An antibody Fv against a Bacillus GGDEF domain-containing protein

The starting design is an antibody Fv, modelled with both chains resting on loops and helices of a GGDEF domain-containing protein from Bacillus sp. AFS040349. All structures and binding effects described here are computed rather than measured. Numbering is sequential along each chain, not by an antibody convention.

Target: MKMRKSKVRSMEMALMYLDIDSFKQVNDTFGHAGGDAILIEFSRRIQNSIRNKDIVCRLSGDEFVIIVSIPSDEEVVQKIASQIQVELKQPILFEHHQIRITASIGISIYNDVELTSEELIKRADNALYEVKENGKNDVTFWCDSFVNK

Starting design: VH: EVQLQESGPSLVKPSQTLSLTCSVTGDSISRGSWSWIRKFPGNKLEYMGYINSQGYAEYHPSLKSRISITRDTSKNQYYLQLNSVTTEDTATYYCASGSGSVWGAGTTVTVSS VL: DIVLTQSPATLSVTPGDSVSLSCRASQSVNKFLHWYQQKSHESPRLLIKYTNTRFSGIPSRFSGSGSGTDFTLSINSVETEDFGMYFCQQIYDVPYTFGGGTKLEIK

Computed backbone of the complex, before any changes:
């Protein structure tokens, strides 16, 4: 997941960190089979919300990352995030249950040539933490005010 | 208010290089992305490529071997260079903001012997 | 390349009519499709972003719908200033291709 330092200087991108809200409760209620069904469907809905060259990876458990190249339309990151939230309004079917989940999304933008890949990742993670602290089921971009909380 | 204006030659001979300038006012070209699009006779539009806020450019794959998009942030201008032109490069050339929200007036370039 | 096929090529209407313009993609572009208007002797004008988001200043009579491969621009009660060319553009994958256009003309 780490970017080469010199190549990143000439290229804009965004990192989106996503957590499935209350995923432990899904496992507790529906077992690991239910949790796995949620992960598969969540990944599929992310894939339906991104562009061909955007990359989605599962990091662990209920955590996902999206790498977004920002070529000509800087609004694409916001559109992807909002489309994911729209997709999640539809329940996920597992056996005889309609399971409703939400996701928390933190976003960092690479727009500074001195920004390391480690700091870009830390910023996305900090933004995600802020969403979870402020009630989950939301999207936010990292900003300087998140640094010392 | 953001405004874009194309400038350059209206006639270019085959095999030469087409060079166009887009002058931008009301915003800094070091913010956002900036595009070149052309419209052929017969109303066909082609997205040629863009340059982003960091100076990185990406091009239409079919043009990649002969196109260059560059900028001069001190002049608030960005440029199109298209090498080895043929009569099939005859078109109206537009510069536009990366979102497509603002377009220049367009400049018609004819490639002819 | 993703091919966008617009239909009809020409649509003749009387002011006040409501119309739908079609754009079909050769493969799914999810929701990454824009609509533009271009009047004679003018530059293209962005109407709709991302399938259904009306751009700032665009009259509410314009709306967009669709997803995947099938997209529609609707104009409710066409006004005389609406005549001209309409183009779709996909921004899903490079090259960001345009459709061939639909000419909206007065009957």
């Amino acid at each position: 997941m780490k970017m080469r330092k010199s190549k990143v200087r000439s290229m804009e991108m965004a990192l989106m960190y996503l957590d499935i809200d209350s995923f432990k409760q899904v496992n507790d209620t529906f077992g690991h089979a239910g949790g796995d069904a949620i992960l598969i469907e969540f990944s599929r809905r992310i894939q339906n919300s991104i562009r061909n060259k955007d990359i989605v990876c599962r990091l662990s458990g209920d955590e996902f990352v999206i790498i977004v190249s920002i070529p000509s339309d800087e609004e694409v990151v916001q559109k992807i995030a909002s489309q994911i939230q729209v997709e999640l309004k539809q329940p996920i079917l597992f056996e005889h249950h309609q399971i409703r989940i939400t996701a928390s999304i933190g976003i960092s933008i690479y727009n500074d040539v001195e920004l390391t890949s480690e700091e870009l990742i830390k910023r996305a993670d900090n933004a995600l933490y802020e969403v979870k602290e402020n009630g989950k089921n939301d999207v936010t971009f990292w900003c300087d005010s998140f640094v010392n909380k | 208010e953001v405004q874009l204006q194309e400038s350059g030659p209206s006639l270019v001979k085959p095999s030469q290089t087409l060079s166009l300038t887009c002058s931008v006012t009301g915003d800094s070209i070091s913010r956002g992305s900036w595009s070149w699009i052309r419209k052929f006779p017969g109303n066909k539009l082609e997205y040629m490529g863009y340059i982003n806020s960091q100076g990185y450019a990406e091009y239409h794959p079919s043009l990649k071997s002969r196109i260059s998009i560059t900028r001069d942030t001190s002049k608030n201008q960005y440029y199109l260079q298209l090498n080895s032109v043929t009569t099939e490069d005859t078109a109206t050339y537009y510069c536009a903001s990366g979102s497509g929200s603002v377009w220049g007036a367009g400049t018609t370039v004819t490639v002819s012997s | 390349d993703i091919v966008l096929t617009q239909s009809p090529a020409t649509l003749s209407v009387t002011p006040g009519d409501s119309v739908s313009l079609s754009c079909r993609a050769s493969q799914s572009v999810n929701k990454f499709l824009h609509w533009y208007q271009q009047k004679s002797h003018e530059s293209p004008r962005l109407l709709i972003k991302y399938t259904n988001t009306r751009f700032s200043g665009i009259p509410s009579r314009f709306s967009g719908s669709g997803s995947g491969t099938d997209f529609t621009l609707s104009i409710n009660s066409v006004e005389t200033e609406d005549f001209g060319m309409y183009f779709c553009q996909q921004i899903y994958d490079v090259p960001y291709t345009f459709g061939g256009g639909t000419k909206l003309e007065i009957k």

The heavy chain lies against target M11, E12, K53 and the loop bearing P71 and S72. The light chain covers target N48 to N52 and the helix running from E75 to Q83.

Round 1 combines light-chain D93N and Y96A in CDR-L3. D93 hydrogen-bonds to target N52, while Y96 only grazes target R51, P71 and S72. The pair is predicted to be strongly damaging. The model cannot place the variant reliably, and neither substitution can be singled out.

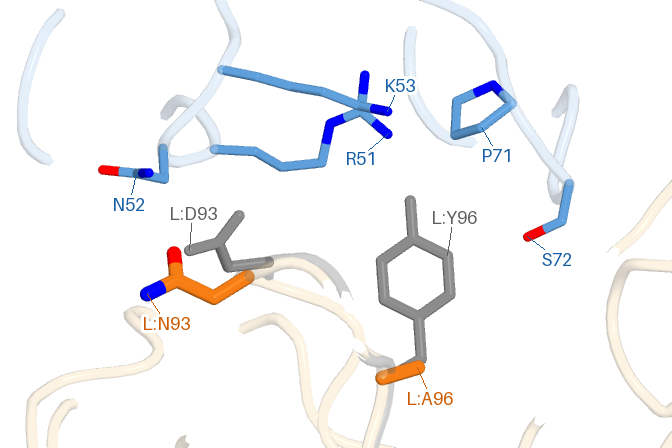
Light-chain D93N and Y96A overlaid on the earlier pose near target R51, N52 and P71, with old side chains gray, new ones orange and target residues blue. Dashes in these pictures mark polar contacts in a single prediction; a bond that most other predictions lack is treated as absent in the text.

Round 2 pairs light-chain Y96L with heavy-chain Q54N in CDR-H2, where the glutamine brushes target S10, E12, N111 and V113. The variant scores far below the starting design, and its placement is again uncertain. Both variants so far lack Y96, hinting that its ring supports the binding site despite little direct contact.

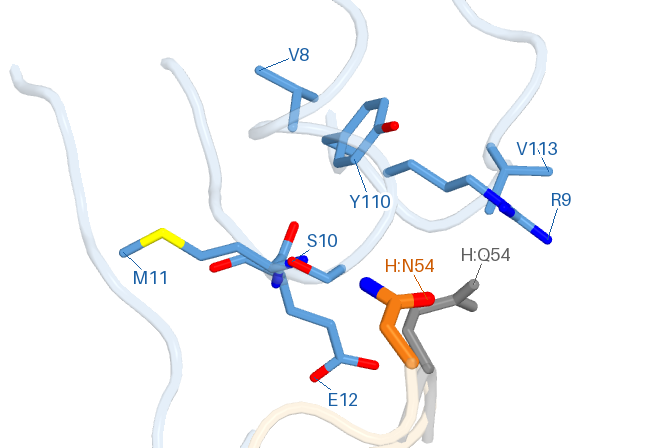
Heavy-chain Q54N overlaid on the earlier pose near target S10, E12 and V113.

In round 3, heavy-chain E58L replaces a CDR-H2 glutamate that forms a salt bridge with target K53. This substitution alone is predicted to be severely damaging. No dependable arrangement emerges, but leucine cannot pair with lysine, so the lost charge is the likely cause.

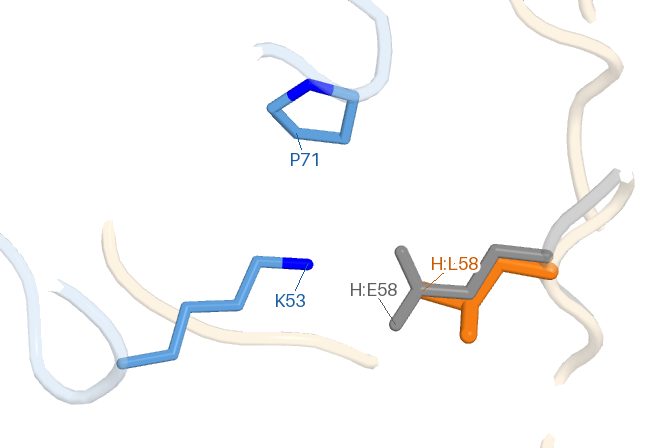
Heavy-chain E58L overlaid on the earlier pose near target K53 and P71.

Round 4 tests heavy-chain S35N and S53D. S35 has no persistent target contact, and S53 hydrogen-bonds to target E12. The result falls far below the starting design, with no trustworthy binding geometry. An aspartate might repel E12, though S35N could also contribute.

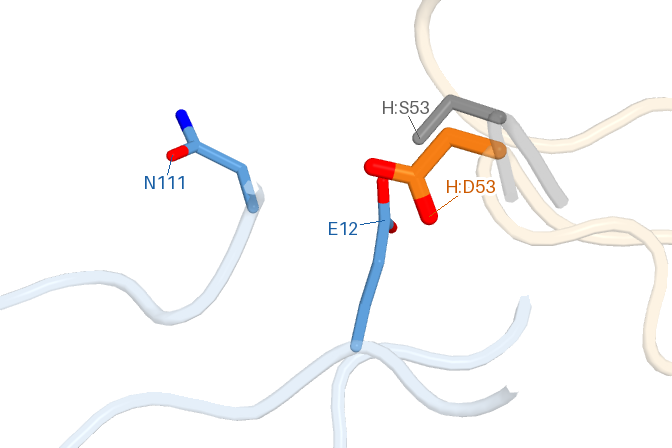
Heavy-chain S53D overlaid on the earlier pose near target E12 and N111.

Round 5 changes the same serine through heavy-chain S53Q, together with Q54L at its loosely contacting neighbour. The pair is predicted to be advantageous and becomes the running best. Q53 packs against target E12, and L54 against E12, N111 and D112. Elsewhere, the heavy-chain G98 backbone gains a hydrogen bond to target S72, and light-chain K49 a salt bridge with target D73. Fuller packing may explain the gain, which belongs to the pair.

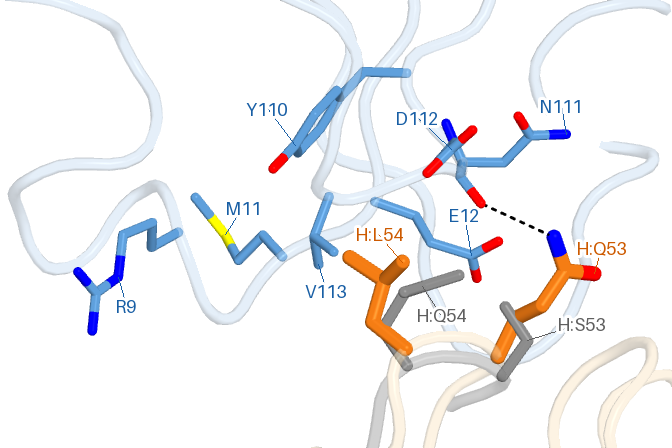
Heavy-chain S53Q and Q54L beside target E12, N111 and D112.

Round 6 introduces light-chain F32W in CDR-L1, where phenylalanine nestles among target S49, I50, R51, V76 and I80. It scores far below the running best. Tryptophan hydrogen-bonds to the target I50 backbone and reaches K79, but heavy-chain S33, Y47 and Y50 lose contacts with target S72. The larger ring probably shifts the whole Fv.

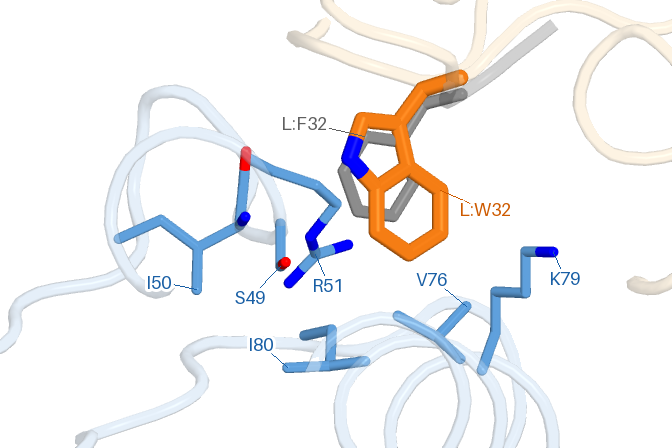
Light-chain F32W among target I50, R51, V76, K79 and I80.

Round 7 combines heavy-chain Y56G, at a tyrosine now resting on target S10, with light-chain T53E, at a CDR-L2 threonine just within reach of target K79. The variant scores above the running best and replaces it. Light-chain E53 forms a salt bridge with K79, and heavy-chain L54 takes up packing on S10 as G56 nearly loses contact. The charge pair is a plausible contributor, although neither substitution is isolated.

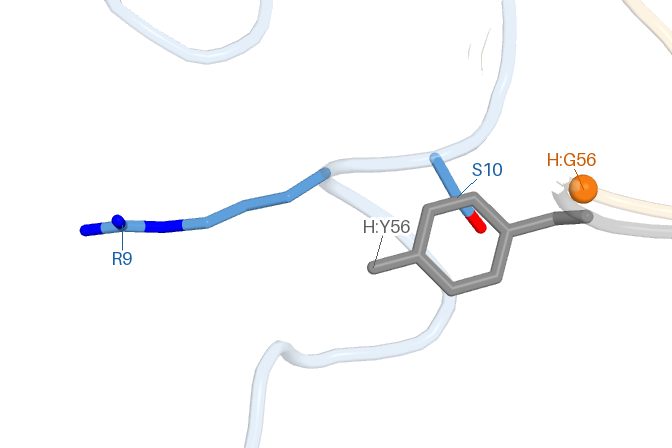
Heavy-chain Y56G beside target R9 and S10.

In round 8, light-chain K31F replaces a CDR-L1 lysine now in marginal contact with target Q83. The substitution is predicted to be advantageous and is carried forward. The ring lies against target S49, K79 and Q83. It probably covers these helical side chains better, while also removing a positive charge near K79.

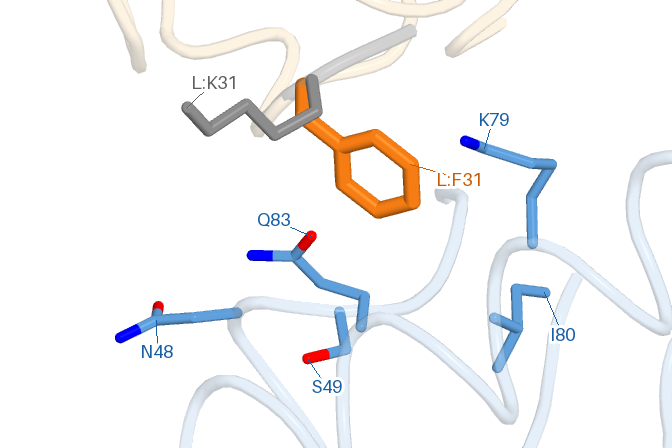
Light-chain K31F against target S49, K79 and Q83.

Round 9 joins heavy-chain L54W with light-chain F32Y. L54 contacts target S10, E12 and Y110 to D112, while F32 occupies its site beside target V76 and I80. Together they score below the running best. W54 and Y32 hydrogen-bond to the target backbone at N111 and S49, respectively, but W54 gives up S10 and D112, and Y32 gives up V76 and I80. Heavy-chain hydrogen bonds to target S72 also disappear. The new bonds seem not to repay these losses.

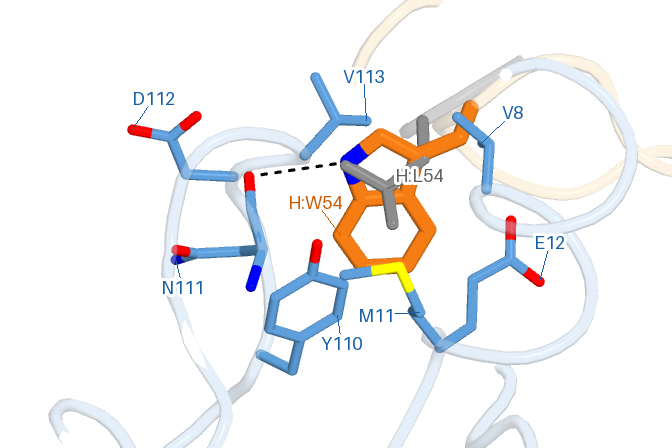
Heavy-chain L54W beside target E12, Y110 and N111.

Round 10 tests light-chain F31T and Y92Q, replacing the ring on target S49, K79 and Q83 and a CDR-L3 ring on target R51 and N52. The prediction is that the pair is damaging. Q92 keeps the tyrosine's contacts and adds a hydrogen bond to N52, whereas T31 only skims K79 and Q83. Lost packing at position 31 is thus the likelier explanation.

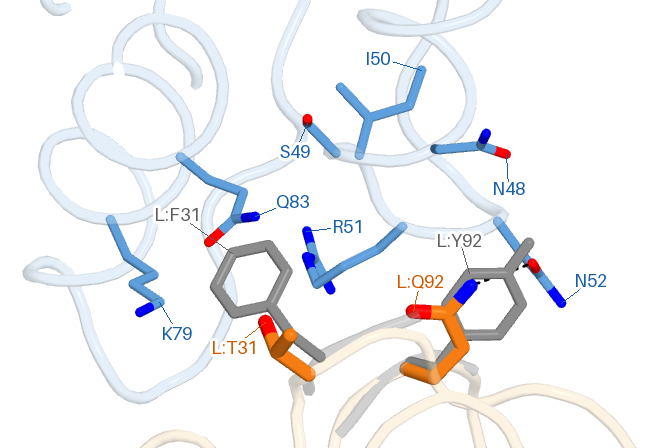
Light-chain F31T and Y92Q near target R51, N52, K79 and Q83.

Round 11 applies light-chain D93N alone, at the aspartate hydrogen-bonded to target N52. It is predicted to be tolerated, scoring about level with the running best, which is retained. N93 still touches N52 without the hydrogen bond, so that bond appears dispensable. This points to Y96A as the problem in round 1, although the background has since changed.

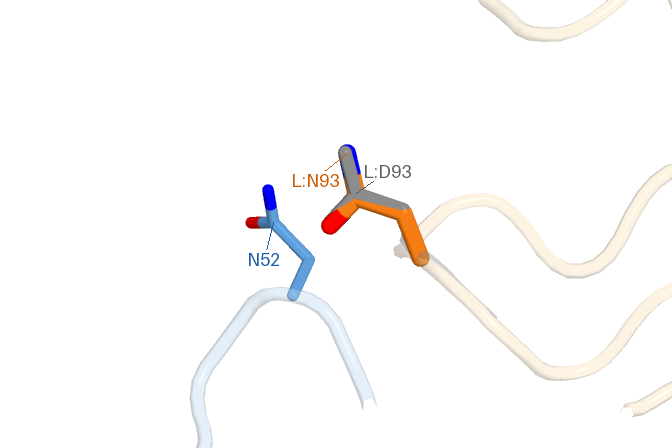
Light-chain D93N beside target N52.

In round 12, heavy-chain L54K replaces the leucine spanning target S10, E12 and Y110 to D112. The lysine variant scores below the running best. K54 touches E12 and hydrogen-bonds to the N111 backbone, but forms no salt bridge despite the nearby acids, and the light-chain K49 bridge to target D73 is lost. As with tryptophan, a hydrogen bond seems a poor exchange for leucine's broader packing.

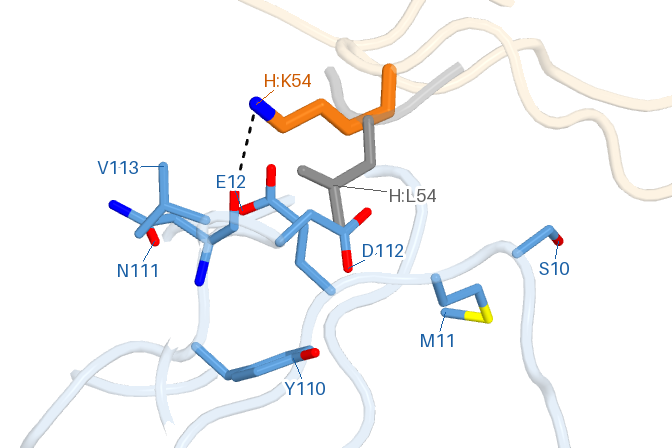
Heavy-chain L54K near target E12, N111 and D112.

Round 13 combines light-chain F31S, at the ring on target S49, K79 and Q83, with light-chain K49H, at a framework lysine bridging target D73 and E75. This combination is predicted to be damaging. S31 retains only a faint contact with K79, and H49 with E75. Lost packing and lost charge pairing could each account for the drop.

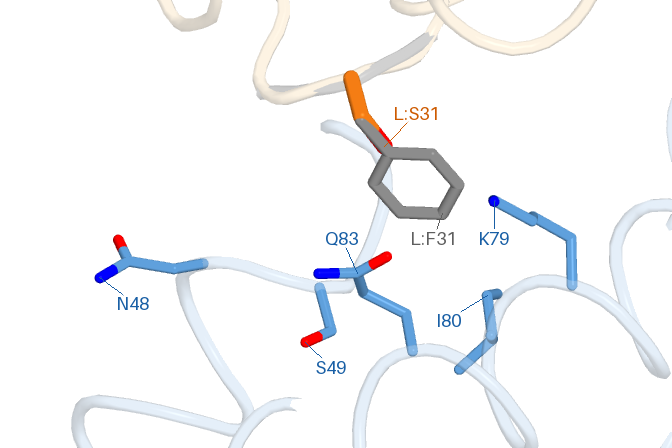
Light-chain F31S near target S49, K79 and Q83.

Round 14 tests heavy-chain Q53M and G98K. Q53 now both packs against and hydrogen-bonds to target E12, and the G98 backbone in CDR-H3 bonds to target S72. The variant scores far below the running best. M53 leaves E12 for S72, K98 only grazes target P71 and D73, and heavy-chain S33, Y47 and Y50 lose contacts with S72. Methionine cannot reproduce the amide's bond, and lysine may crowd the loop, but their effects are not separable.

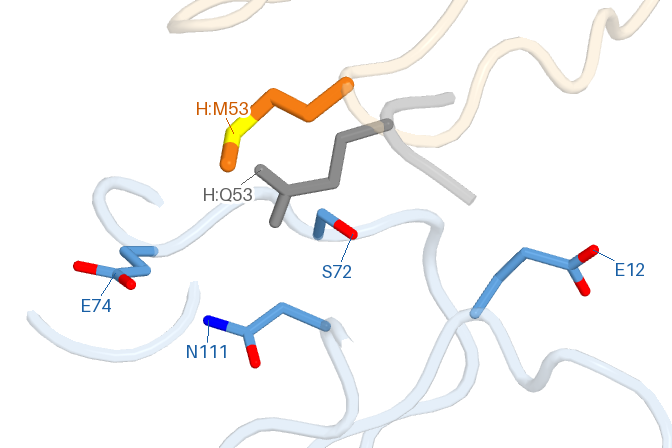
Heavy-chain Q53M near target E12 and S72.

The best design overall comes from round 8 and carries heavy-chain S53Q, Q54L and Y56G with light-chain K31F and T53E. It scores far above the start and has a confidently predicted interface, although like charges remain close between heavy-chain K64 and target K7, and between light-chain E53 and target E75.

Final design: VH: EVQLQESGPSLVKPSQTLSLTCSVTGDSISRGSWSWIRKFPGNKLEYMGYINQLGGAEYHPSLKSRISITRDTSKNQYYLQLNSVTTEDTATYYCASGSGSVWGAGTTVTVSS VL: DIVLTQSPATLSVTPGDSVSLSCRASQSVNFFLHWYQQKSHESPRLLIKYTNERFSGIPSRFSGSGSGTDFTLSINSVETEDFGMYFCQQIYDVPYTFGGGTKLEIK

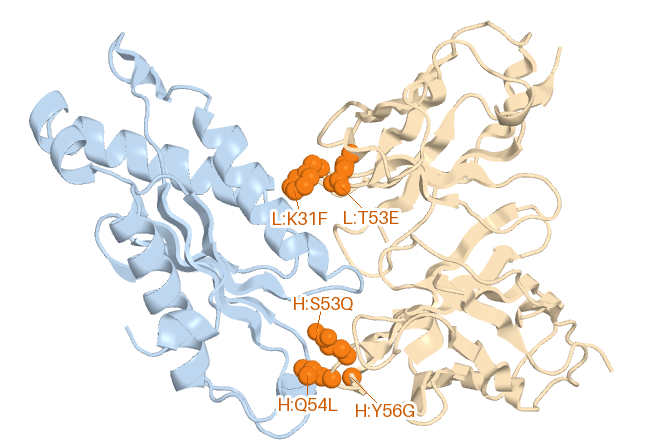
The final complex, with the target pale blue, the binder pale orange and side chains that differ from the start as orange spheres.

Against this target, the predictions favor phenylalanine at light-chain 31, covering target S49, K79 and Q83, and at light-chain 32, against target V76 and I80. They favor an acid at heavy-chain 58 facing target K53, and leucine at heavy-chain 54 between target E12 and N111. Evidence from paired substitutions also supports glutamine at heavy-chain 53, glycine at heavy-chain 56 and 98, and light-chain K49, E53 and Y96. Light-chain 93 accepts either aspartate or asparagine. The predictions argue against enlarging light-chain F32, shrinking light-chain F31, or trading broad packing and the heavy-chain contacts around target S72 for an isolated hydrogen bond.